# Fitting a minibinder to a greasy, charged surface

How do you cover exposed hydrophobic side chains when charged ones crowd around them? Burying a leucine or tyrosine usually pays, but taking water away from an arginine costs energy unless something replaces it. This is the problem posed by a helical site on aminoglycoside 6-adenylyltransferase from Ktedonobacter sp. SOSP1-52.

Here is the target: MSRQAQSFWYYLLDSVCKLRRGDQWGTRQLFHVTVVPPLIRLLRLEAGATSHWHGYPAPQGIERALSPKRLSQLNACLPASASLNGMADALKNAANLAYEVCSNLATQHSYAWPQELAERVKLTLAR

And here is our starting minibinder, 88 residues long: DEDEDEEEEDEEELEEFLRDLRKAAKEGGNPSTLIKEIQKLMVLAFKFLEKKDDNTLTPEEDKRFEEVEEIHREIIHILDEKLEEKDQ

In silico complex, binder last:
């Protein structure tokens, strides 16, 4: 199982739980601290831009490492507001992006990832 | 009343399961065992999320939901630490 994919989807589920409890700041903090870093690492893996993987902050130089499309998708994971709706949209966008990236990595590099968990989380977020 | 008694016994079994899992997590359990247990926690989390969305979650179940969330986070953290140490 890919460690970054495992971390992303498990922490995203935890973030959804906080969201449904109405914990705005808890969701924002958990999302930023635990969900976004593995998402960025998955994007770097897909792009072949792993030079900043372990020795530097994951987001360093990300604007140069990603295609315009992937950078736009990553920017959509920034919450538009601290509100519950703003956080819900951010979590949905992150889930959709990571699902595409994990699917591509699985196809191109035989990456194992928790696809069933990911599908369940996406269904929960769509409600 | 049979179904109610079974639900009470199931809740007691759930409480014991969560207590044992929290203890195993604190004692630095085997990563393979923790992965299996976190999968069971995820089933519970999705059950509670559905009931929360449907407004059918009782106050007692809501307390259990919060406990499941906390234990889930603790186990993910331990797994990340153990797997990171192995990879380095």
């Amino acid at each position: 199982m890919s460690r970054q994919a495992q971390s992303f989807w498990y922490y995203l589920l935890d973030s959804v739980c906080k969201l449904r409890r109405g914990d705005q700041w808890g969701t924002r903090q958990l999302f930023h601290v635990t969900v976004v870093p593995p998402l960025i690492r998955l994007l770097r893996l897909e792009a072949g831009a792993t030079s900043h993987w372990h020795g530097y902050p994951a987001p360093q130089g990300i604007e140069r490492a990603l295609s315009p499309k992937r950078l736009s998708q990553l920017n959509a994971c920034l919450p538009a507001s601290a509100s519950l709706n703003g956080m819900a949209d951010a979590l949905k966008n992150a889930a959709n992006l990571a699902y595409e990236v994990c699917s591509n990595l699985a196809t191109q590099h035989s990456y194992a990832w928790p696809q069933e968990l990911a599908e369940r989380v996406k269904l929960t977020l769509a409600r | 009343d049979e179904d109610e008694d079974e639900e009470e016994e199931d809740e007691e079994e759930l409480e014991e399961f969560l207590r044992d899992l929290r203890k195993a997590a604190k004692e630095g359990g085997n990563p393979s065992t923790l992965i299996k247990e976190i999968q069971k926690l995820m089933v519970l989390a999705f059950k509670f999320l559905e009931k929360k969305d449907d407004n059918t979650l009782t106050p007692e179940e809501d307390k259990r939901f919060e406990e499941v969330e906390e234990i889930h986070r603790e186990i993910i953290h331990i797994l990340d630490e153990k797997l990171e140490e192995k990879d380095q």

All the structures and binding outcomes we discuss are computed, and none is measured. Each mutant is made from the best design so far, the parent, and compared with it.

## The arginine edge

We begin with L49Q, on binder helix 2. The leucine lies against target V16, C17, R20 and T124. The L49Q mutant is predicted to bind far less strongly, so we keep the parent. The model cannot place this mutant reliably, which leaves no new contacts to inspect. A plausible reason is that a polar amide sits poorly against valine, cysteine and the hydrocarbon stem of arginine.

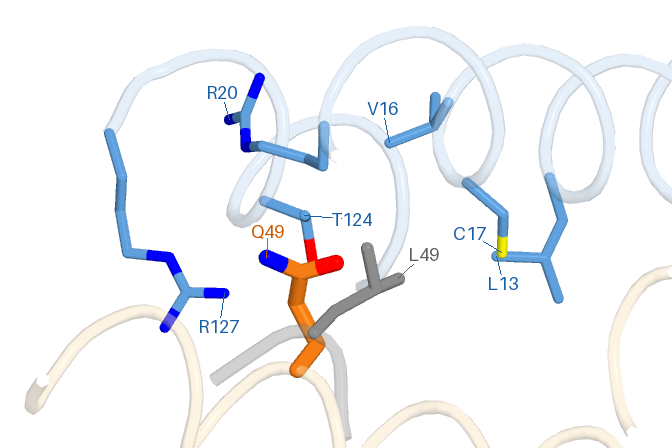
L49Q laid onto the parent's pose near target V16, C17, R20 and T124, with the old side chain gray, the new one orange and target residues blue. Each close-up shows one of several predicted models, with close polar atoms joined by dashes; only those that persist from model to model count as bonds in the text.

One turn along comes D53Y. The aspartate forms salt bridges with target R20 and R127. With D53Y applied, predicted binding is much reduced. No trustworthy complex emerges, but we can infer that a bulky neutral ring is a poor substitute for a negative charge between two arginines.

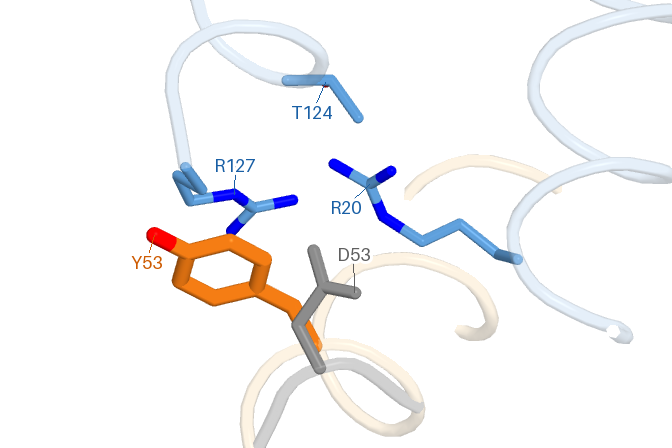
D53Y laid onto the parent's pose, with target R20, T124 and R127.

## Charged partners along both helices

On binder helix 3, consider E69W. The glutamate touches target C17 and pairs with K18 and R21, though it lies near the like-charged D14. Taken alone, E69W is predicted to bind less tightly than the parent. The tryptophan rests on target L13 and D14, and that packing apparently cannot repay the lost salt bridges.

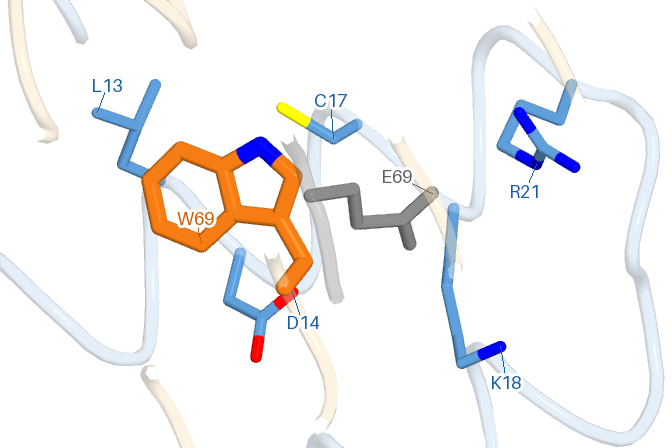
E69W among target L13, D14, C17, K18 and R21.

R73K exchanges one positive side chain for another. The arginine leans on target D14 and pairs with it, close to target K18. In this model, R73K appears to leave the binder worse at binding. The lysine loses D14 but stays near K18, so it likely keeps the repulsion without the compensating attraction.

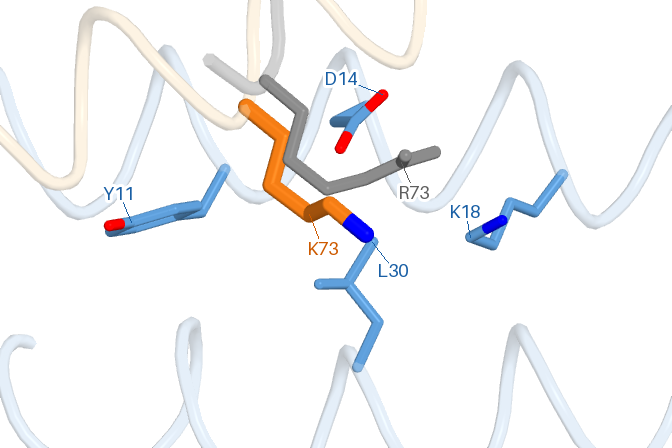
R73K with target Y11, D14, K18 and L30.

Back on helix 2, E50D shortens a glutamate that only grazes target R127. Our model estimates that E50D boosts binding, and this mutant becomes the parent. The aspartate forms a salt bridge with R127. Since the charge is unchanged, the benefit plausibly comes from where the shorter side chain holds its carboxylate.

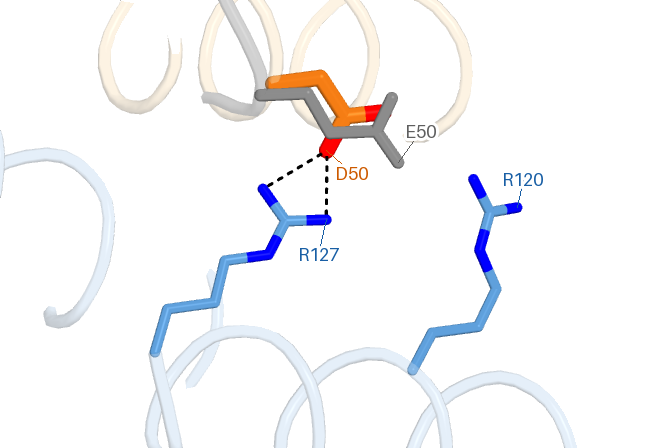
E50D beside target R120 and R127.

Now try the same shortening with E69D. In this parent, the glutamate touches target D14, C17 and K18, and pairs with K18. If E69D is made, the binder is expected to bind worse. The aspartate still touches K18 but loses the salt bridge, while remaining near the negative D14. That probably tips the local balance of charges against it.

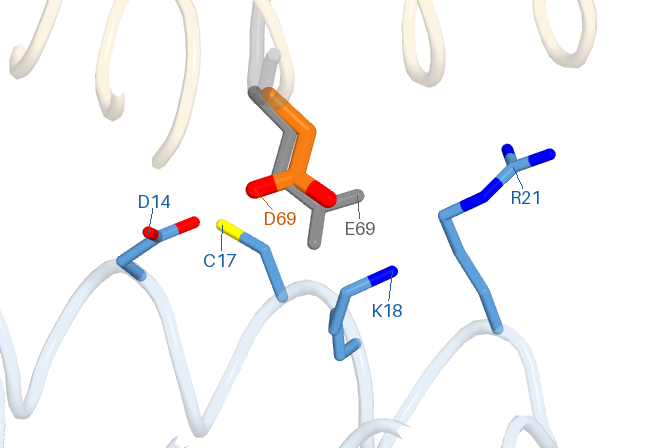
E69D with target D14, C17, K18 and R21.

## The surface from target C17 to Y10

F65L replaces a helix 3 phenylalanine that covers target C17 and R21. The F65L mutant is predicted to bind much less strongly. Leucine hardly reaches C17, binder L49 loses target V16, and binder E69 loses target K18. The ring may therefore support its neighbours' contacts as well as making its own.

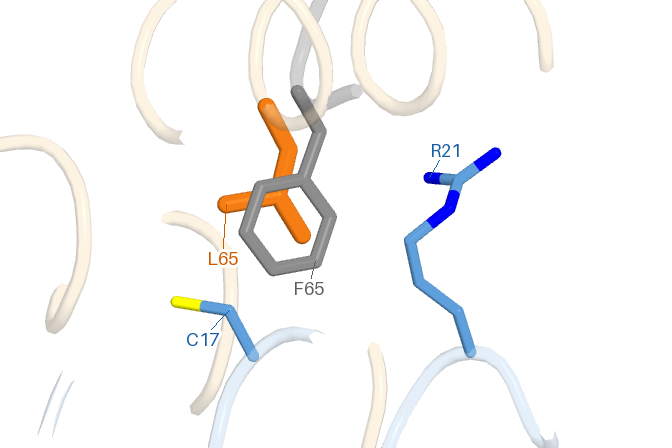
F65L next to target C17 and R21.

M42K changes a helix 2 methionine nestled against target Y10, L13 and L117. With M42K applied, modelled binding is reduced. Lysine keeps both leucines but loses Y10, which instead forms a hydrogen bond with binder Q39. The likely cost is holding a full charge against a largely nonpolar patch.

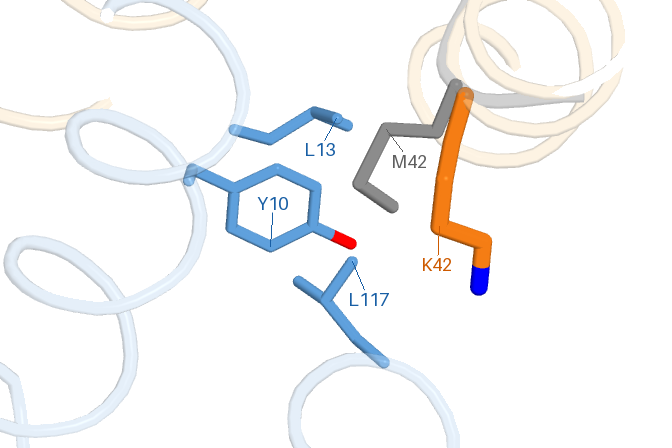
M42K against target Y10, L13 and L117.

F65D returns us to the ring on target C17 and R21. Taken alone, F65D is expected to bind far less tightly than the parent. The model finds no dependable binding arrangement. An acid near an arginine sounds attractive, but this small side chain presumably cannot replace the ring's broad contact surface.

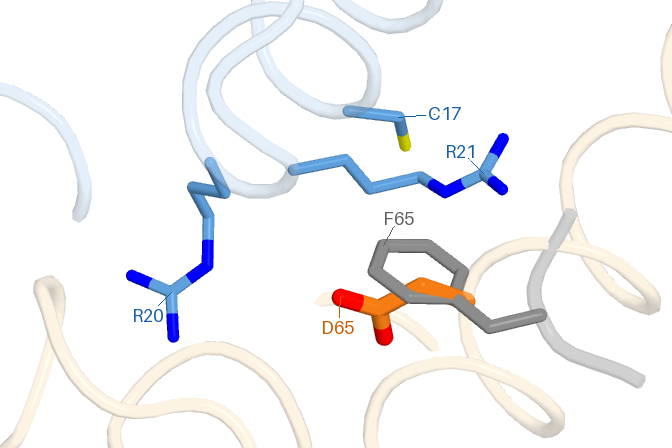
F65D laid onto the parent's pose, near target C17, R20 and R21.

Next is I38T, on helix 2, where isoleucine rests on target Y10. In this model, I38T appears to leave the binder much worse at binding. Threonine still touches Y10, and a hydrogen bond to target Y11 passes from binder H77 to D80. These contacts do not explain so large a loss, although a smaller, more polar side chain may cover the tyrosine less well.

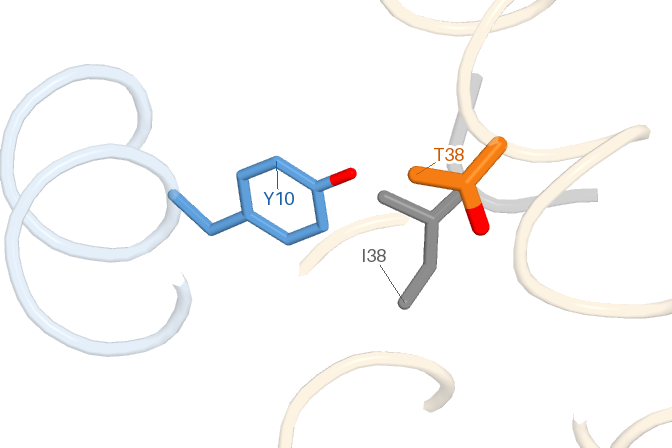
I38T beside target Y10.

M42Q revisits the methionine on target Y10, L13 and L117. Our model estimates that M42Q boosts binding, so it joins E50D in the parent. Glutamine keeps all three contacts. Elsewhere, binder H72 gains a hydrogen bond to target D14, and binder E69 no longer crowds that acid. A neutral side chain of about methionine's length seems to fit, and the gain may come from these adjustments.

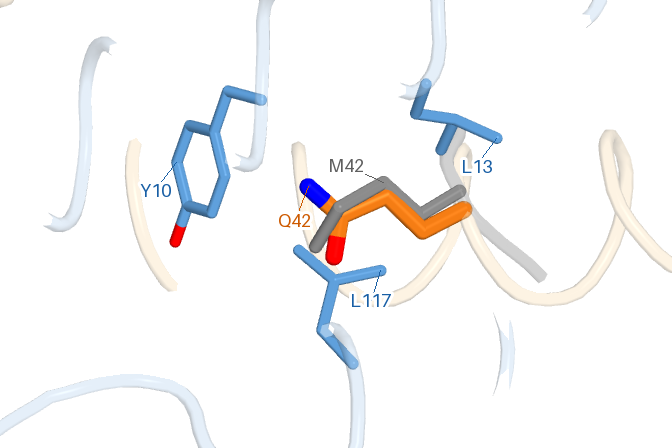
M42Q against target Y10, L13 and L117.

## The rims at target R21 and R3

E66D shortens a helix 3 glutamate that lies against target R21. If E66D is made, the binder is predicted to bind about equally well, and we keep the parent. The aspartate gains a salt bridge to R21 while binder E69 loses its own. The arginine seems simply to change partners.

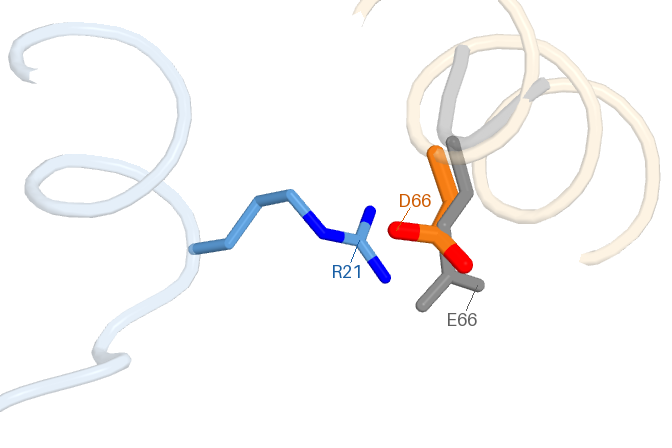
E66D beside target R21.

D53L replaces the aspartate that, in this parent, pairs with target R20. The D53L mutant is predicted to bind far less strongly. Leucine touches target R20 and R127, but the salt bridge disappears, as does one between binder D50 and target R120. As with tyrosine, the inference is that this arginine cluster favors negative charge over bulk.

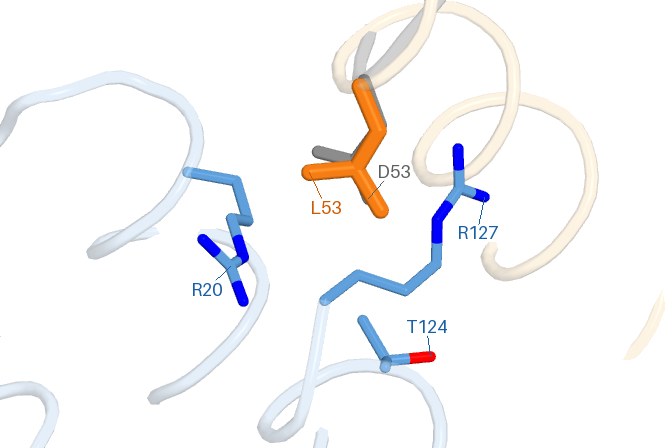
D53L with target R20, T124 and R127.

Now take D53E, F65Q, D80N and D87K together. In the parent, D53 pairs with target R20, F65 touches target C17, D80 hydrogen-bonds to target S7, and D87 pairs with target R3. With all four applied, computed binding is roughly maintained, and the parent stays.

E53 now touches target R127, Q65 rests on target R21, N80 keeps the hydrogen bond, and K87 brings a positive charge near R3. Binder E69 gains a salt bridge to target K18, which may offset some losses. We cannot separate the effects, but the ring at binder position 65 seems dispensable in this combination.

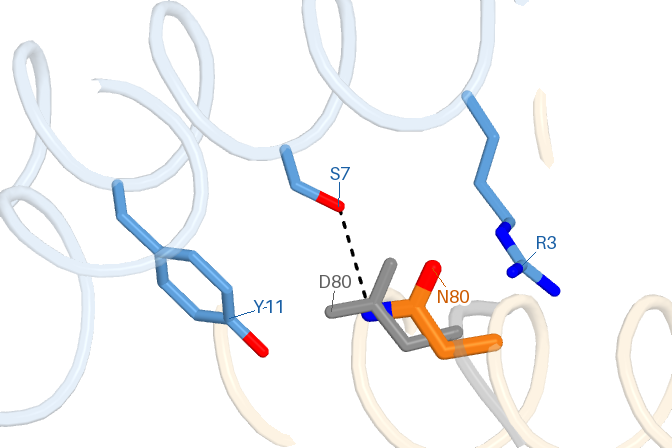
D80N with target R3, S7 and Y11.

Another mutant combines Q42I, D53Q, R73D and L79S. Binder Q42 contacts target Y10, L13 and L117, while D53 pairs with target R20. Binder R73 now merely sits near target K18, and L79 brushes target Q6. Taken as a set, these mutations are expected to make binding far weaker. The model gives no reliable placement. Losing the charge at position 53 is one suspect, but any of the four could contribute.

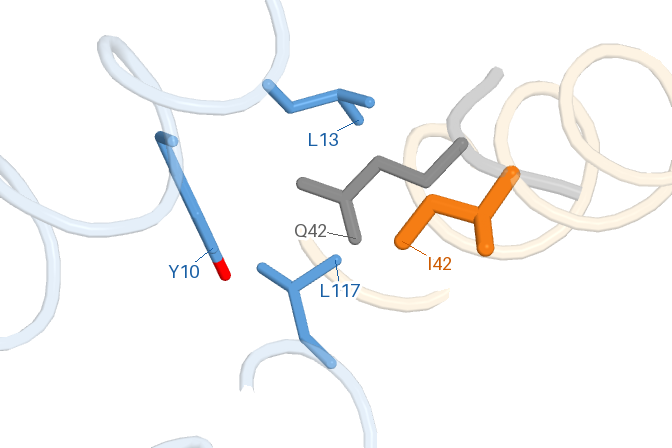
Q42I laid onto the parent's pose, with target Y10, L13 and L117.

Near the end of helix 3, E84Q neutralizes a glutamate resting on target R3. In this model, E84Q appears to leave the binder no better or worse at binding, and it is not carried forward. Glutamine keeps the contact. The glutamate makes no salt bridge in this parent, so there is probably little to lose.

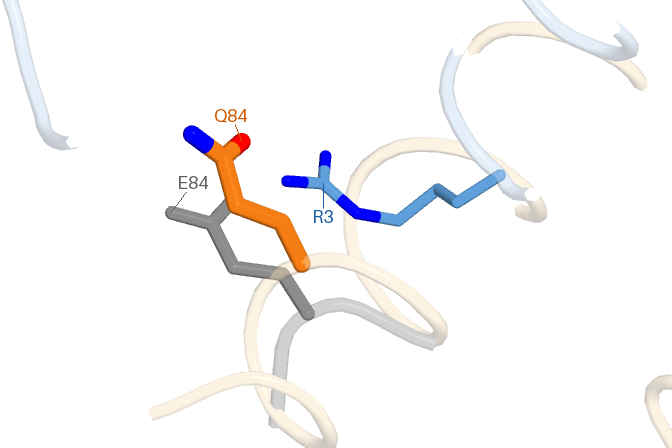
E84Q beside target R3.

## The face around target Y10 and Y11

Consider K52R, F65Q, I76F and L79G. Binder K52 touches target R20 and lies near R21, F65 meets target C17, I76 rests on target Y10 and Y11, and L79 skims target Q6. Our model estimates that this combination greatly diminishes binding.

R52 now touches both arginines, Q65 keeps C17, G79 grazes target R3, and F76 spreads over target Q6, S7, Y10 and Y11. The binder shifts, and its L83 and D87 lose their hold on R3. The larger ring may act as a wedge, or glycine may loosen the helix, but neither is tested alone.

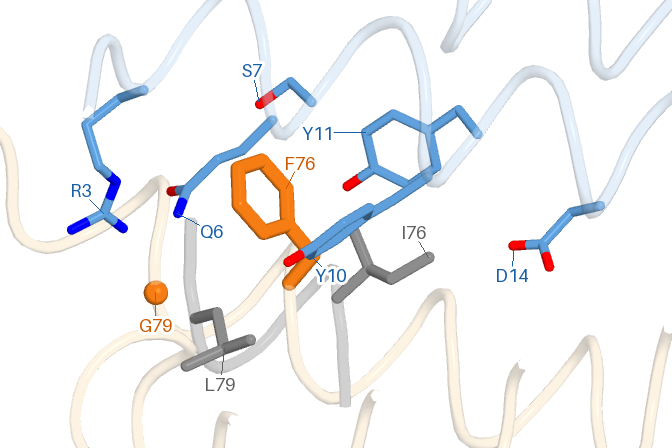
I76F and L79G with target R3, Q6, S7, Y10 and Y11.

Now combine A45L, E69D, R73F and I76V. Binder A45, on helix 2, scarcely reaches target L13, while E69 touches target C17 and pairs with R21. Binder R73 sits near target K18, and I76 lies on target Y10 and Y11. If these mutations are made, the binder is predicted to bind better, and we keep all four.

L45 packs against target L13 and C17. F73 covers target Y11, D14 and L30, with no positive charge to repel K18. V76 retains both tyrosines, and D69 touches C17 and pairs with K18, though it lies near D14. Added packing and less repulsion at K18 plausibly help, but no single mutation earns the credit. Remember that E69D alone is predicted to weaken an earlier parent. Here it may suit its new neighbours, or they may outweigh its cost.

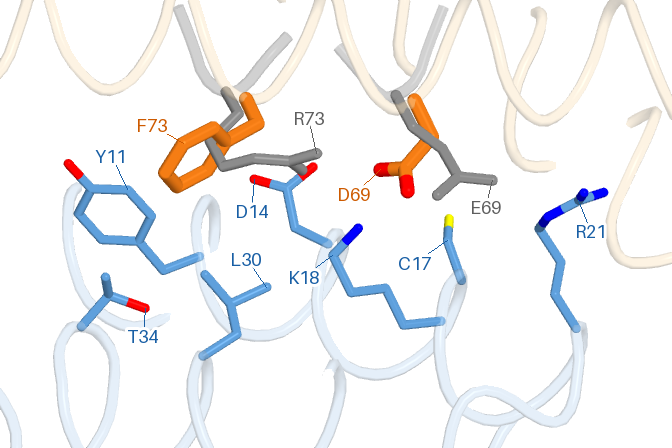
E69D and R73F with target Y11, D14, C17, K18, R21 and L30.

## The whole interface

The best design carries M42Q, A45L, E50D, E69D, R73F and I76V. It is predicted to bind far better than the starting design, with a confidently modelled interface.

Here is its sequence: DEDEDEEEEDEEELEEFLRDLRKAAKEGGNPSTLIKEIQKLQVLLFKFLDKKDDNTLTPEEDKRFEEVDEIHFEIVHILDEKLEEKDQ

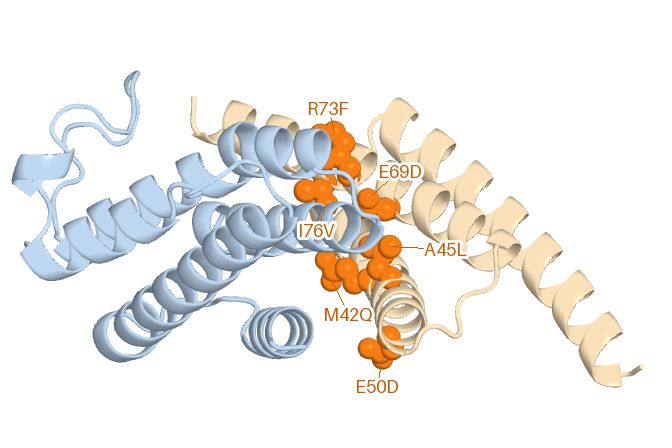
The whole final complex, with the target pale blue, the binder pale orange and side chains that differ from the start as orange spheres.

So what does this target want? The predictions favor a hydrophobic strip on binder helix 2: I38 on target Y10, L49 on target V16 and C17, and F46, never varied here, between them. Binder position 42 does best with neutral glutamine. On helix 3, they favor phenylalanine at 65 over leucine or aspartate, with glutamine tolerated in one combination. Binder L45, D69, F73 and V76 are supported only as a group.

At the rim, the predictions favor aspartate at binder position 50 and an acid at 53, facing target R20, R120 and R127. Binder positions 66 and 84 tolerate conservative changes. The predictions argue against polar replacements at 38 and 49, a positive charge at 42, and trading the charge at 53 for bulk.